# Fitting a helical minibinder to an ISAs1 family transposase

How does a small protein cover a greasy surface that has charged groups at its edges? The target, an ISAs1 family transposase from Leptolyngbyaceae, presents this problem, with aromatic and aliphatic side chains lying near arginines and a lysine. The starting binder has 71 residues, forming two helices joined by an acidic loop. The structures and all effects on binding described here are computed predictions, not measurements.

Target sequence, possibly a single domain: MNLIEALQTVPDYRHARGKRHPLWIILVFIVMGNLAGYRGNRPLEEFAQRYGSEVADLLQIDLDAVPSFSTFRRAHIGLDFAALSDAFVQWMRQYLTVDEDVYAIDGKRIRQPITDDDGKTRFVGLVSVFAQAQGITVDLAALTPTDNSELKVVQYLLEKLHLSGVAFSLDALHAQKKNTVAHC

Starting binder: FSEAEVMSVARVALLAVPENLYYIPTGGDDDDEEEEEDPNSVWAKQKRRAYRLFIEILKEELEEEKKEKNQ

Here is the predicted structure of the unmutated complex.
């Protein structure tokens, strides 16, 4: 499964009427714009206007128009970020050979938790699982307010990976809990 | 591409997208203002590297799929 196919697994939040661009194209613009440092709906529109032809060439498609500010704003409101996270994880895992190793769990929190207008926080960070001897990340999970305990996220990752026979450590997010070890 | 490079792209993209996707304020005139970011920070450098790798990996995957289709 290539990256475009993975992005196509993300559910389209939009009604069928009036869709100009497939969701996966919008997602490519969002990802590339954010990685290029364009933060916000209007900066994303600027990215699309500046680099739309390059993105179209990259994707080997014909774009009559680039996504607008309104398109990015609606994506911000309607996108299932957990589904986007899963798409990237499924894609990256195809390049992994998961072997017996010592696994470390590392988290990175964003500087300001994301809160919508209803006061609900939607995303606070990302938790990574590293295979230390191999020097690779083998899994990722979003840290959300409803599952905001790093321990709940760790339990989820351990079950997902079926890592019953390996050792791992916790650090960065909750330094005092690195005694949780899956033994091989 | 190495396994480490692919994982780095996925990790950085998943951290960068929420900063922007969910950070955008609703309806304010200030939503055009970007938070100042040090262009020489480790994070900014990681994003630029991930951007290049994202493009390179996507090109290679699409080129490979195209060859399989055309044979």
């Amino acid at each position: 499964m290539n990256l475009i196919e993975a992005l196509q697994t993300v559910p389209d939040y939009r009604h069928a009427r009036g869709k100009r661009h497939p969701l996966w194209i919008i997602l490519v613009f969002i990802v590339m714009g954010n990685l290029a440092g364009y933060r916000g709906n209007r900066p994303l529109e600027e990215f699309a206007q500046r680099y739309g032809s390059e993105v179209a060439d990259l994707l080997q498609i014909d774009l009559d128009a680039v996504p607008s500010f309104s398109t990015f704003r609606r994506a911000h409101i309607g996108l299932d970020f957990a589904a986007l996270s899963d798409a990237f994880v499924q894609w990256m895992r195809q390049y992994l050979t998961v072997d017996e190793d010592v696994y470390a769990i590392d988290g990175k929190r964003i500087r300001q938790p994301i809160t919508d207008d209803d006061g609900k926080t939607r995303f606070v960070g990302l938790v990574s699982v590293f295979a230390q001897a191999q020097g690779i990340t083998v899994d990722l999970a979003a840290l959300t307010p409803t599952d905001n305990s790093e321990l709940k996220v760790v339990q989820y990752l351990l079950e997902k990976l079926h890592l019953s026979g390996v050792a791992f450590s916790l650090d960065a997010l909750h330094a005092q809990k690195k005694n949780t070890v899956a033994h091989c | 591409f190495s396994e480490a490079e692919v994982m780095s792209v996925a990790r950085v993209a998943l951290l960068a997208v929420p900063e922007n996707l969910y950070y955008i304020p609703t309806g304010g005139d200030d939503d055009d203002e970007e938070e100042e970011e040090d262009p020489n920070s480790v994070w900014a450098k990681q994003k630029r590297r991930a951007y290049r790798l994202f493009i390179e990996i996507l090109k290679e995957e699409l080129e490979e799929e195209k060859k399989e289709k055309n044979q």

Every mutation is in the binder, and each variant is built on and compared with the best design so far.

## E19D+Y23R

The binder's Glu19 rests against target Ile110, while its Tyr23 has no steady partner. What do a shorter acid and a new positive charge bring? Predicted binding is about the same, and neither is kept. Asp19 forms a salt bridge with target Arg39, but Arg23 sits near target Arg39 and Arg111, so attraction and repulsion may cancel.

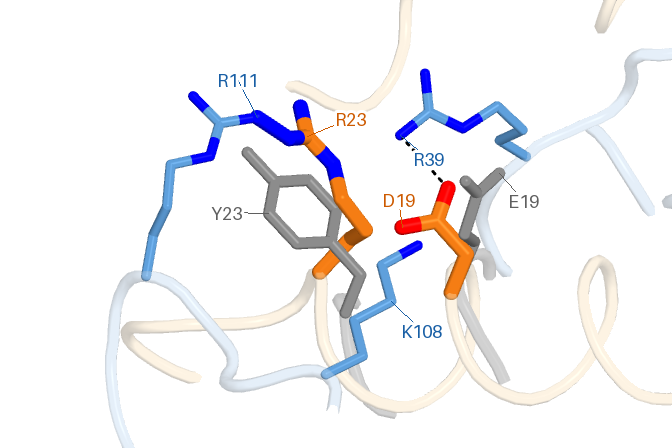
E19D+Y23R near target Arg39, Lys108 and Arg111, with the old binder laid onto the new pose, old side chains gray, new ones orange and target residues blue. Throughout, dashed lines are the polar contacts of just the one model drawn; the text follows the consensus of the predictions, so the two can differ.

## L58V

Leu58, in the binder's second helix, touches target Leu3, Ile4 and the target's own Leu58. How does a smaller side chain fare? Predicted binding hardly changes, and leucine stays. Valine loses Leu3 but reaches the other two, which apparently suffices.

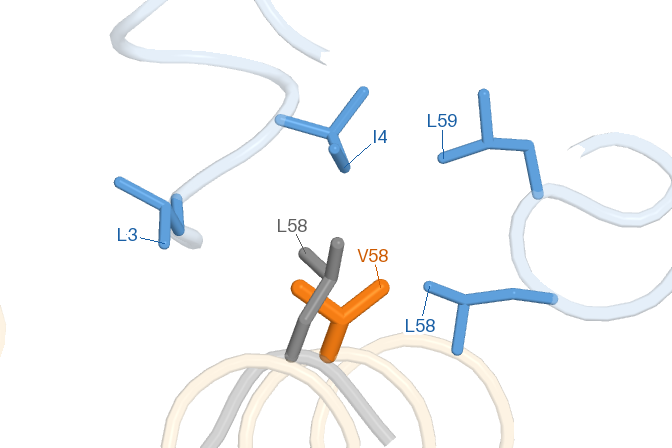
L58V with target Leu3, Ile4, Leu58 and Leu59.

## F54E

On the same helix, binder Phe54 lies among target Leu3, Val31, Met32 and Phe88. What happens with glutamate there? The variant is predicted to bind far worse and is dropped. No reliable pose emerges, probably because a large nonpolar ring gives way to a charge that is costly to bury.

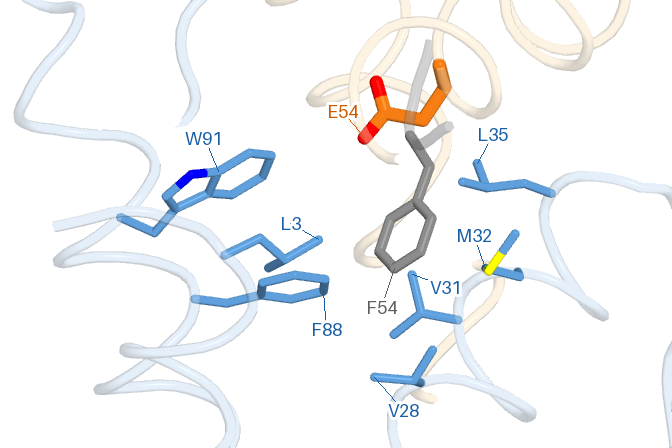
F54E with target Leu3, Val31, Met32, Phe88 and nearby residues.

## D31N

Asp31, in the binder's loop, makes no lasting target contact in this model. Does removing its charge matter? Predicted binding holds level, so aspartate remains. Asparagine finds no steady partner either.

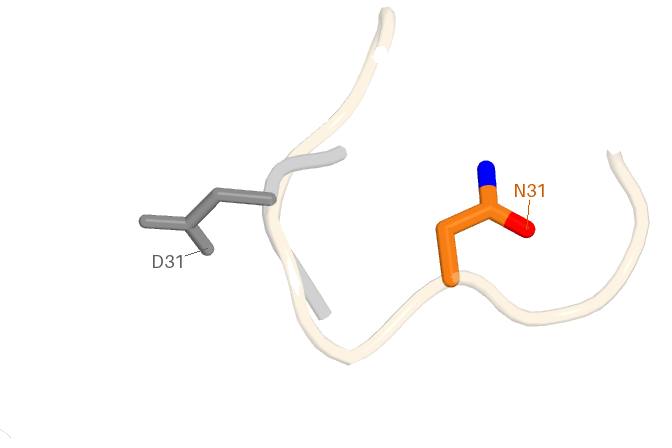
D31N, with the old binder laid onto the new pose and no target residue close enough to draw.

## R11T+P18L

In the binder's first helix, Arg11 forms a salt bridge with target Asp106 and a hydrogen bond with Ser128, while Pro18 touches target Phe81 and Phe123. How do threonine and leucine compare? The variant is predicted to bind better and becomes the best design so far.

Thr11 only grazes target Leu126 and Leu140, but Leu18 spreads across Phe81, Val124, Gly125, Leu126 and Ala142. Binder Glu19 also gains a salt bridge to target Arg39. Leucine plausibly fills this nonpolar patch better and, unlike proline, can donate a helical backbone hydrogen bond. Still, the credit belongs to the pair.

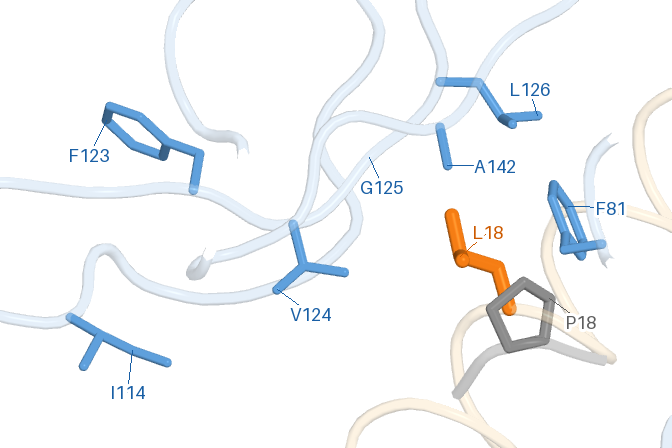
P18L with target Phe81, Phe123, Val124, Leu126 and nearby residues.

## L14V

Binder Leu14, in the first helix, nestles against target Phe81, Leu84, Ser85, Phe88 and Leu140. What does trimming it do? Predicted binding is much the same, and leucine is retained. Valine gives up only Leu84, so it seems to preserve enough of the packing.

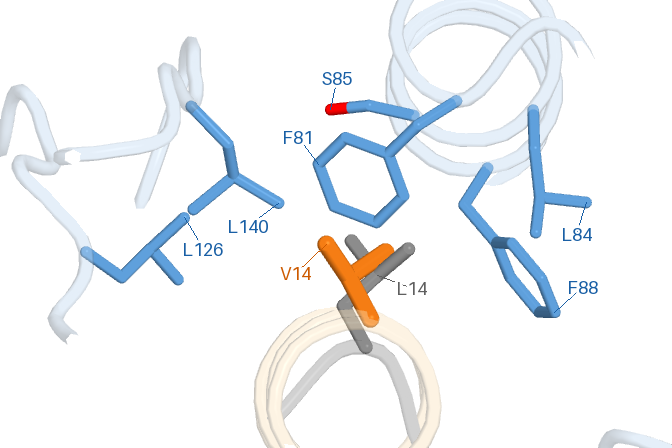
L14V with target Phe81, Leu84, Ser85, Phe88, Leu126 and Leu140.

## E37L

Glu37, in the binder's loop, now only brushes target Arg39. What if it turns nonpolar? The prediction is essentially unchanged, and the mutation is set aside. Leucine makes no steady contact, suggesting that little depends on this position.

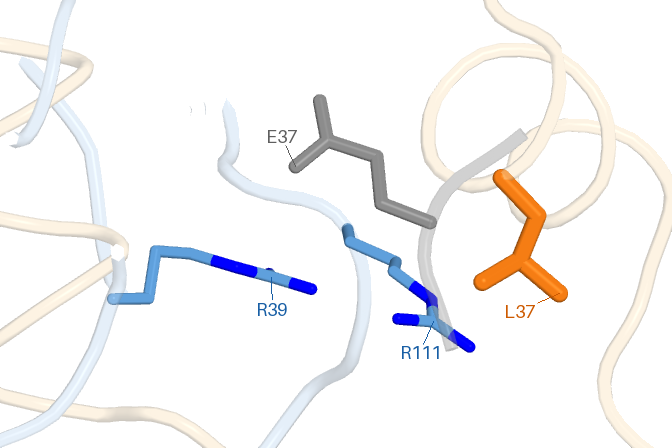
E37L with target Arg39 and Arg111.

## L15M+L21F

In the first helix, binder Leu15 touches target Ile110 and Leu126, and binder Leu21 touches target His76, Leu79 and Phe81. How do other hydrophobic shapes fit? The variant is predicted to bind about as well, and neither mutation is adopted. The pose shifts, with Met15 meeting target Leu157 and Phe21 keeping His76 and Leu79 but losing Phe81. One nonpolar arrangement seems to stand in for another.

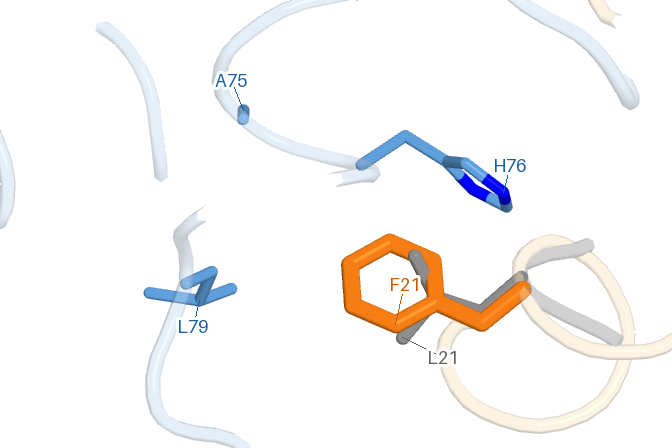
L21F near target Ala75, His76 and Leu79, with the old binder laid onto the new pose.

## A16P+E33M

Binder Ala16, in the first helix, touches target Asn34, and Glu33 in the binder's loop has no regular partner. What follows from proline and methionine? This variant is predicted to bind worse and is discarded. Pro16 still touches Asn34 and Met33 engages nothing steadily, but binder Glu3 and Met7 lose target Leu96, and binder Val17 loses target Ile30. Proline may distort the helix, although the two mutations are not separated.

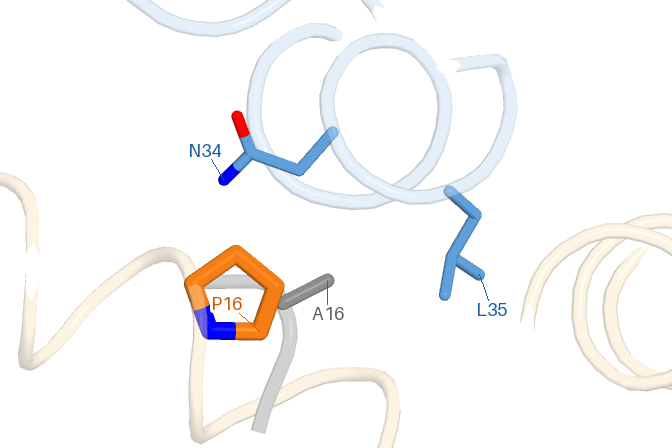
A16P with target Asn34 and Leu35.

## L18P+Y51I

Binder Leu18 covers target Phe81 and the patch around Val124, while Tyr51, in the binder's second helix, lies on target Met32, Leu35, Ala36 and Phe47. What do proline and isoleucine make of these sites? The pair is predicted to bind far worse and is not kept. Pro18 reaches only Phe81 and Phe123, and Ile51 loses Ala36 and Phe47. Thinner packing at either site, or both, could be responsible.

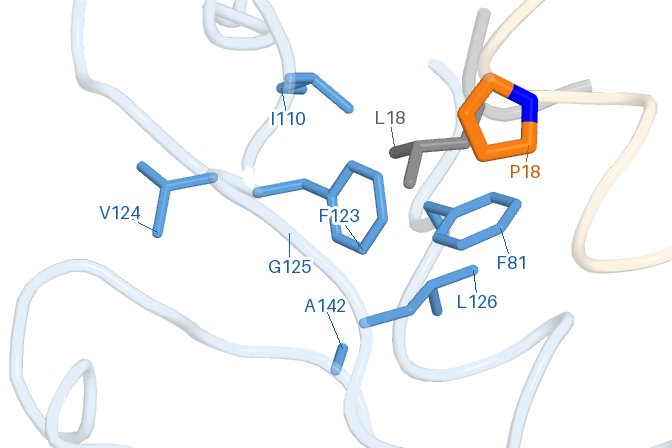
L18P with target Phe81, Phe123, Val124, Leu126 and nearby residues.

## F1P

Phe1, at the binder's amino terminus, has no steady hold on the target. What does proline do here? The variant is predicted to bind far better and takes over as the best design so far.

Pro1 settles against target Tyr95. Further along, binder Leu14 gains target Leu126 and Leu15 gains target Lys108, while binder Phe54 and Leu58 lose target Phe88 and Leu3, respectively. Proline rings pack well on aromatic rings, and ahead of the helix proline interrupts no helical hydrogen bond. That may contribute, but these modest contact changes do not fully explain so large a gain.

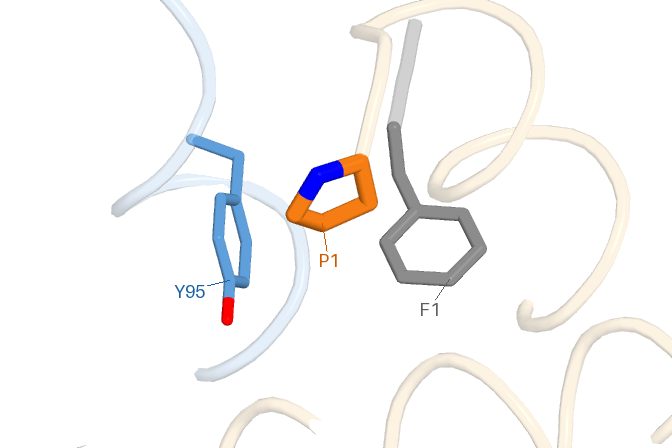
F1P with target Tyr95.

## L58V with Pro1 in place

Binder Leu58 now touches target Ile4 and Leu58. How does valine fare in this setting? Predicted binding stays about level, so leucine remains. Valine keeps both partners, again suggesting that the extra length matters little.

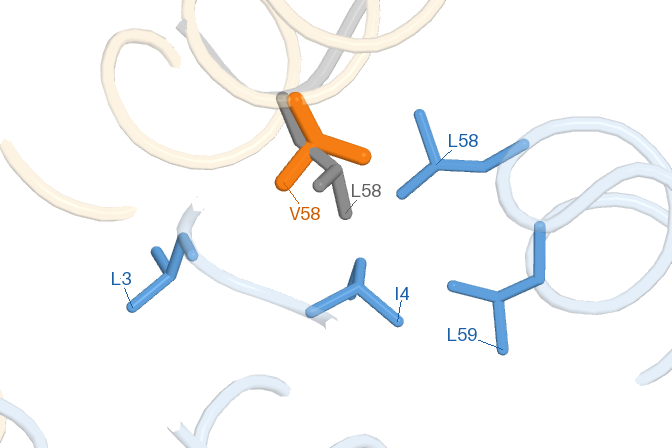
L58V with target Leu3, Ile4, Leu58 and Leu59.

## T11R+L18P

Binder Thr11 skims target Leu126 and Leu140, while binder Leu18 contacts target Phe81, Ile110, Val124, Gly125 and Ala142. What happens if both starting residues return alongside Pro1? The variant is predicted to bind far worse, so Thr11 and Leu18 stay.

Arg11 regains its salt bridge to target Asp106 and touches Phe130, while Pro18 falls back to Phe81 and Phe123. The pose shifts, separating binder Pro1 from target Tyr95 and binder Glu3 from target Leu96 and Thr97. Both variants that restore Pro18 do badly, which points toward that position, though neither changes it alone.

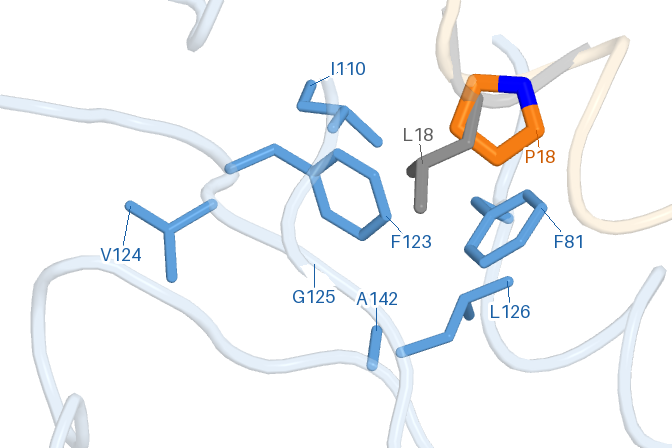
L18P with target Phe81, Ile110, Phe123, Val124 and nearby residues.

## L14V+K59R

Binder Leu14 meets target Phe81, Leu84, Ser85, Phe88 and Leu126, and Lys59, in the binder's second helix, leans on target Leu58. Do these conservative swaps register? Predicted binding barely moves, and neither is carried forward. Val14 loses Leu84 and Leu126 but keeps both aromatic partners, which may be what counts. Arg59 touches the same leucine as lysine does.

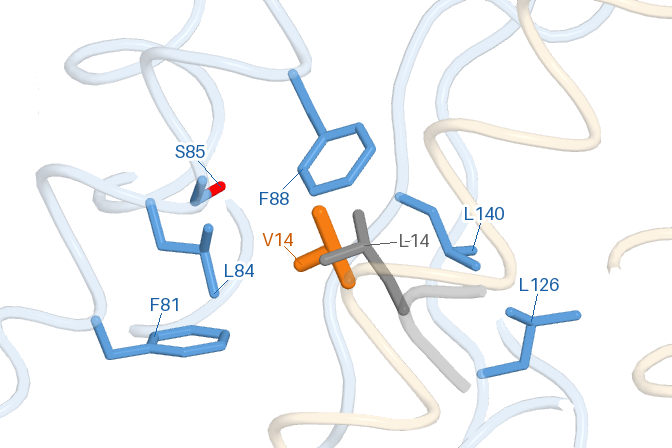
L14V with target Phe81, Leu84, Ser85, Phe88, Leu126 and Leu140.

## M7V+L58V

Met7, in the binder's first helix, reaches target Met92, Leu96, Ile136 and Thr137, while binder Leu58 touches target Ile4 and Leu58. What does valine at both positions do? The variant is predicted to bind about equally well, leaving the best design so far in place. Val7 retains Leu96 and Thr137, and Val58 keeps its partners, so both sites appear to tolerate a smaller nonpolar group.

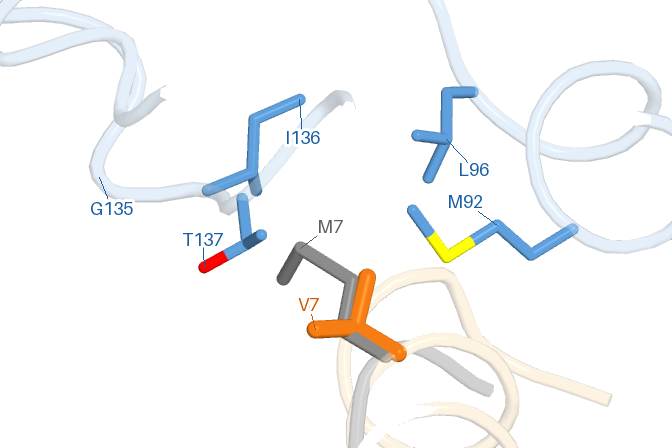
M7V with target Met92, Leu96, Gly135, Ile136 and Thr137.

## The final design

The overall best carries F1P+R11T+P18L. It is predicted to bind far better than the starting binder, with a confidently modelled interface.

Final binder: PSEAEVMSVATVALLAVLENLYYIPTGGDDDDEEEEEDPNSVWAKQKRRAYRLFIEILKEELEEEKKEKNQ

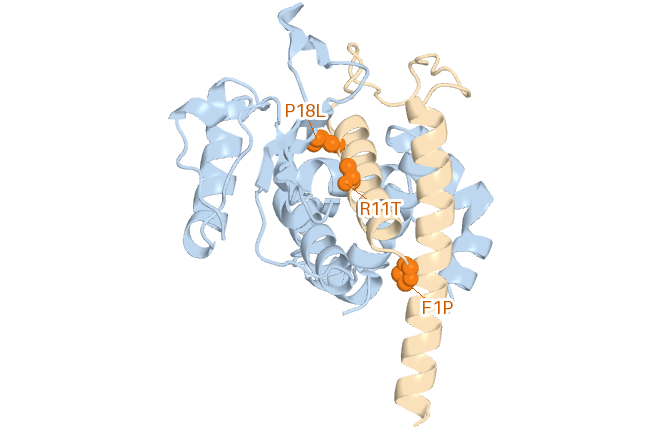
The whole final complex, with the target pale blue, the binder pale orange and side chains that differ from the start as orange spheres.

## What this target wants from a binder

The predictions favor broad nonpolar packing from both helices. In the binder's first helix, they favor Leu18 against target Phe81 and the Val124 patch, together with Thr11, even at the cost of a salt bridge. Just ahead of that helix, they favor Pro1 against target Tyr95. In the second helix, they favor keeping Phe54 against target Leu3, Val31 and Met32 and, less certainly, Tyr51 reaching target Ala36 and Phe47.

Binder positions 7, 14 and 58 also sit in nonpolar surroundings but accept valine, and positions 15 and 21 accept other hydrophobic shapes. At the edges, binder Glu19 pairs with target Arg39, and binder Glu3, Asn20 and Glu61 supply modelled hydrogen bonds whose importance is untested. Single mutations in the acidic loop make little predicted difference, even at Asp31, which contacts target Asn41 and Arg42 in the final model.

The predictions argue most directly against an acid at binder position 54. They also caution against proline within the first helix, at 16 or 18, although that evidence comes entirely from paired mutations.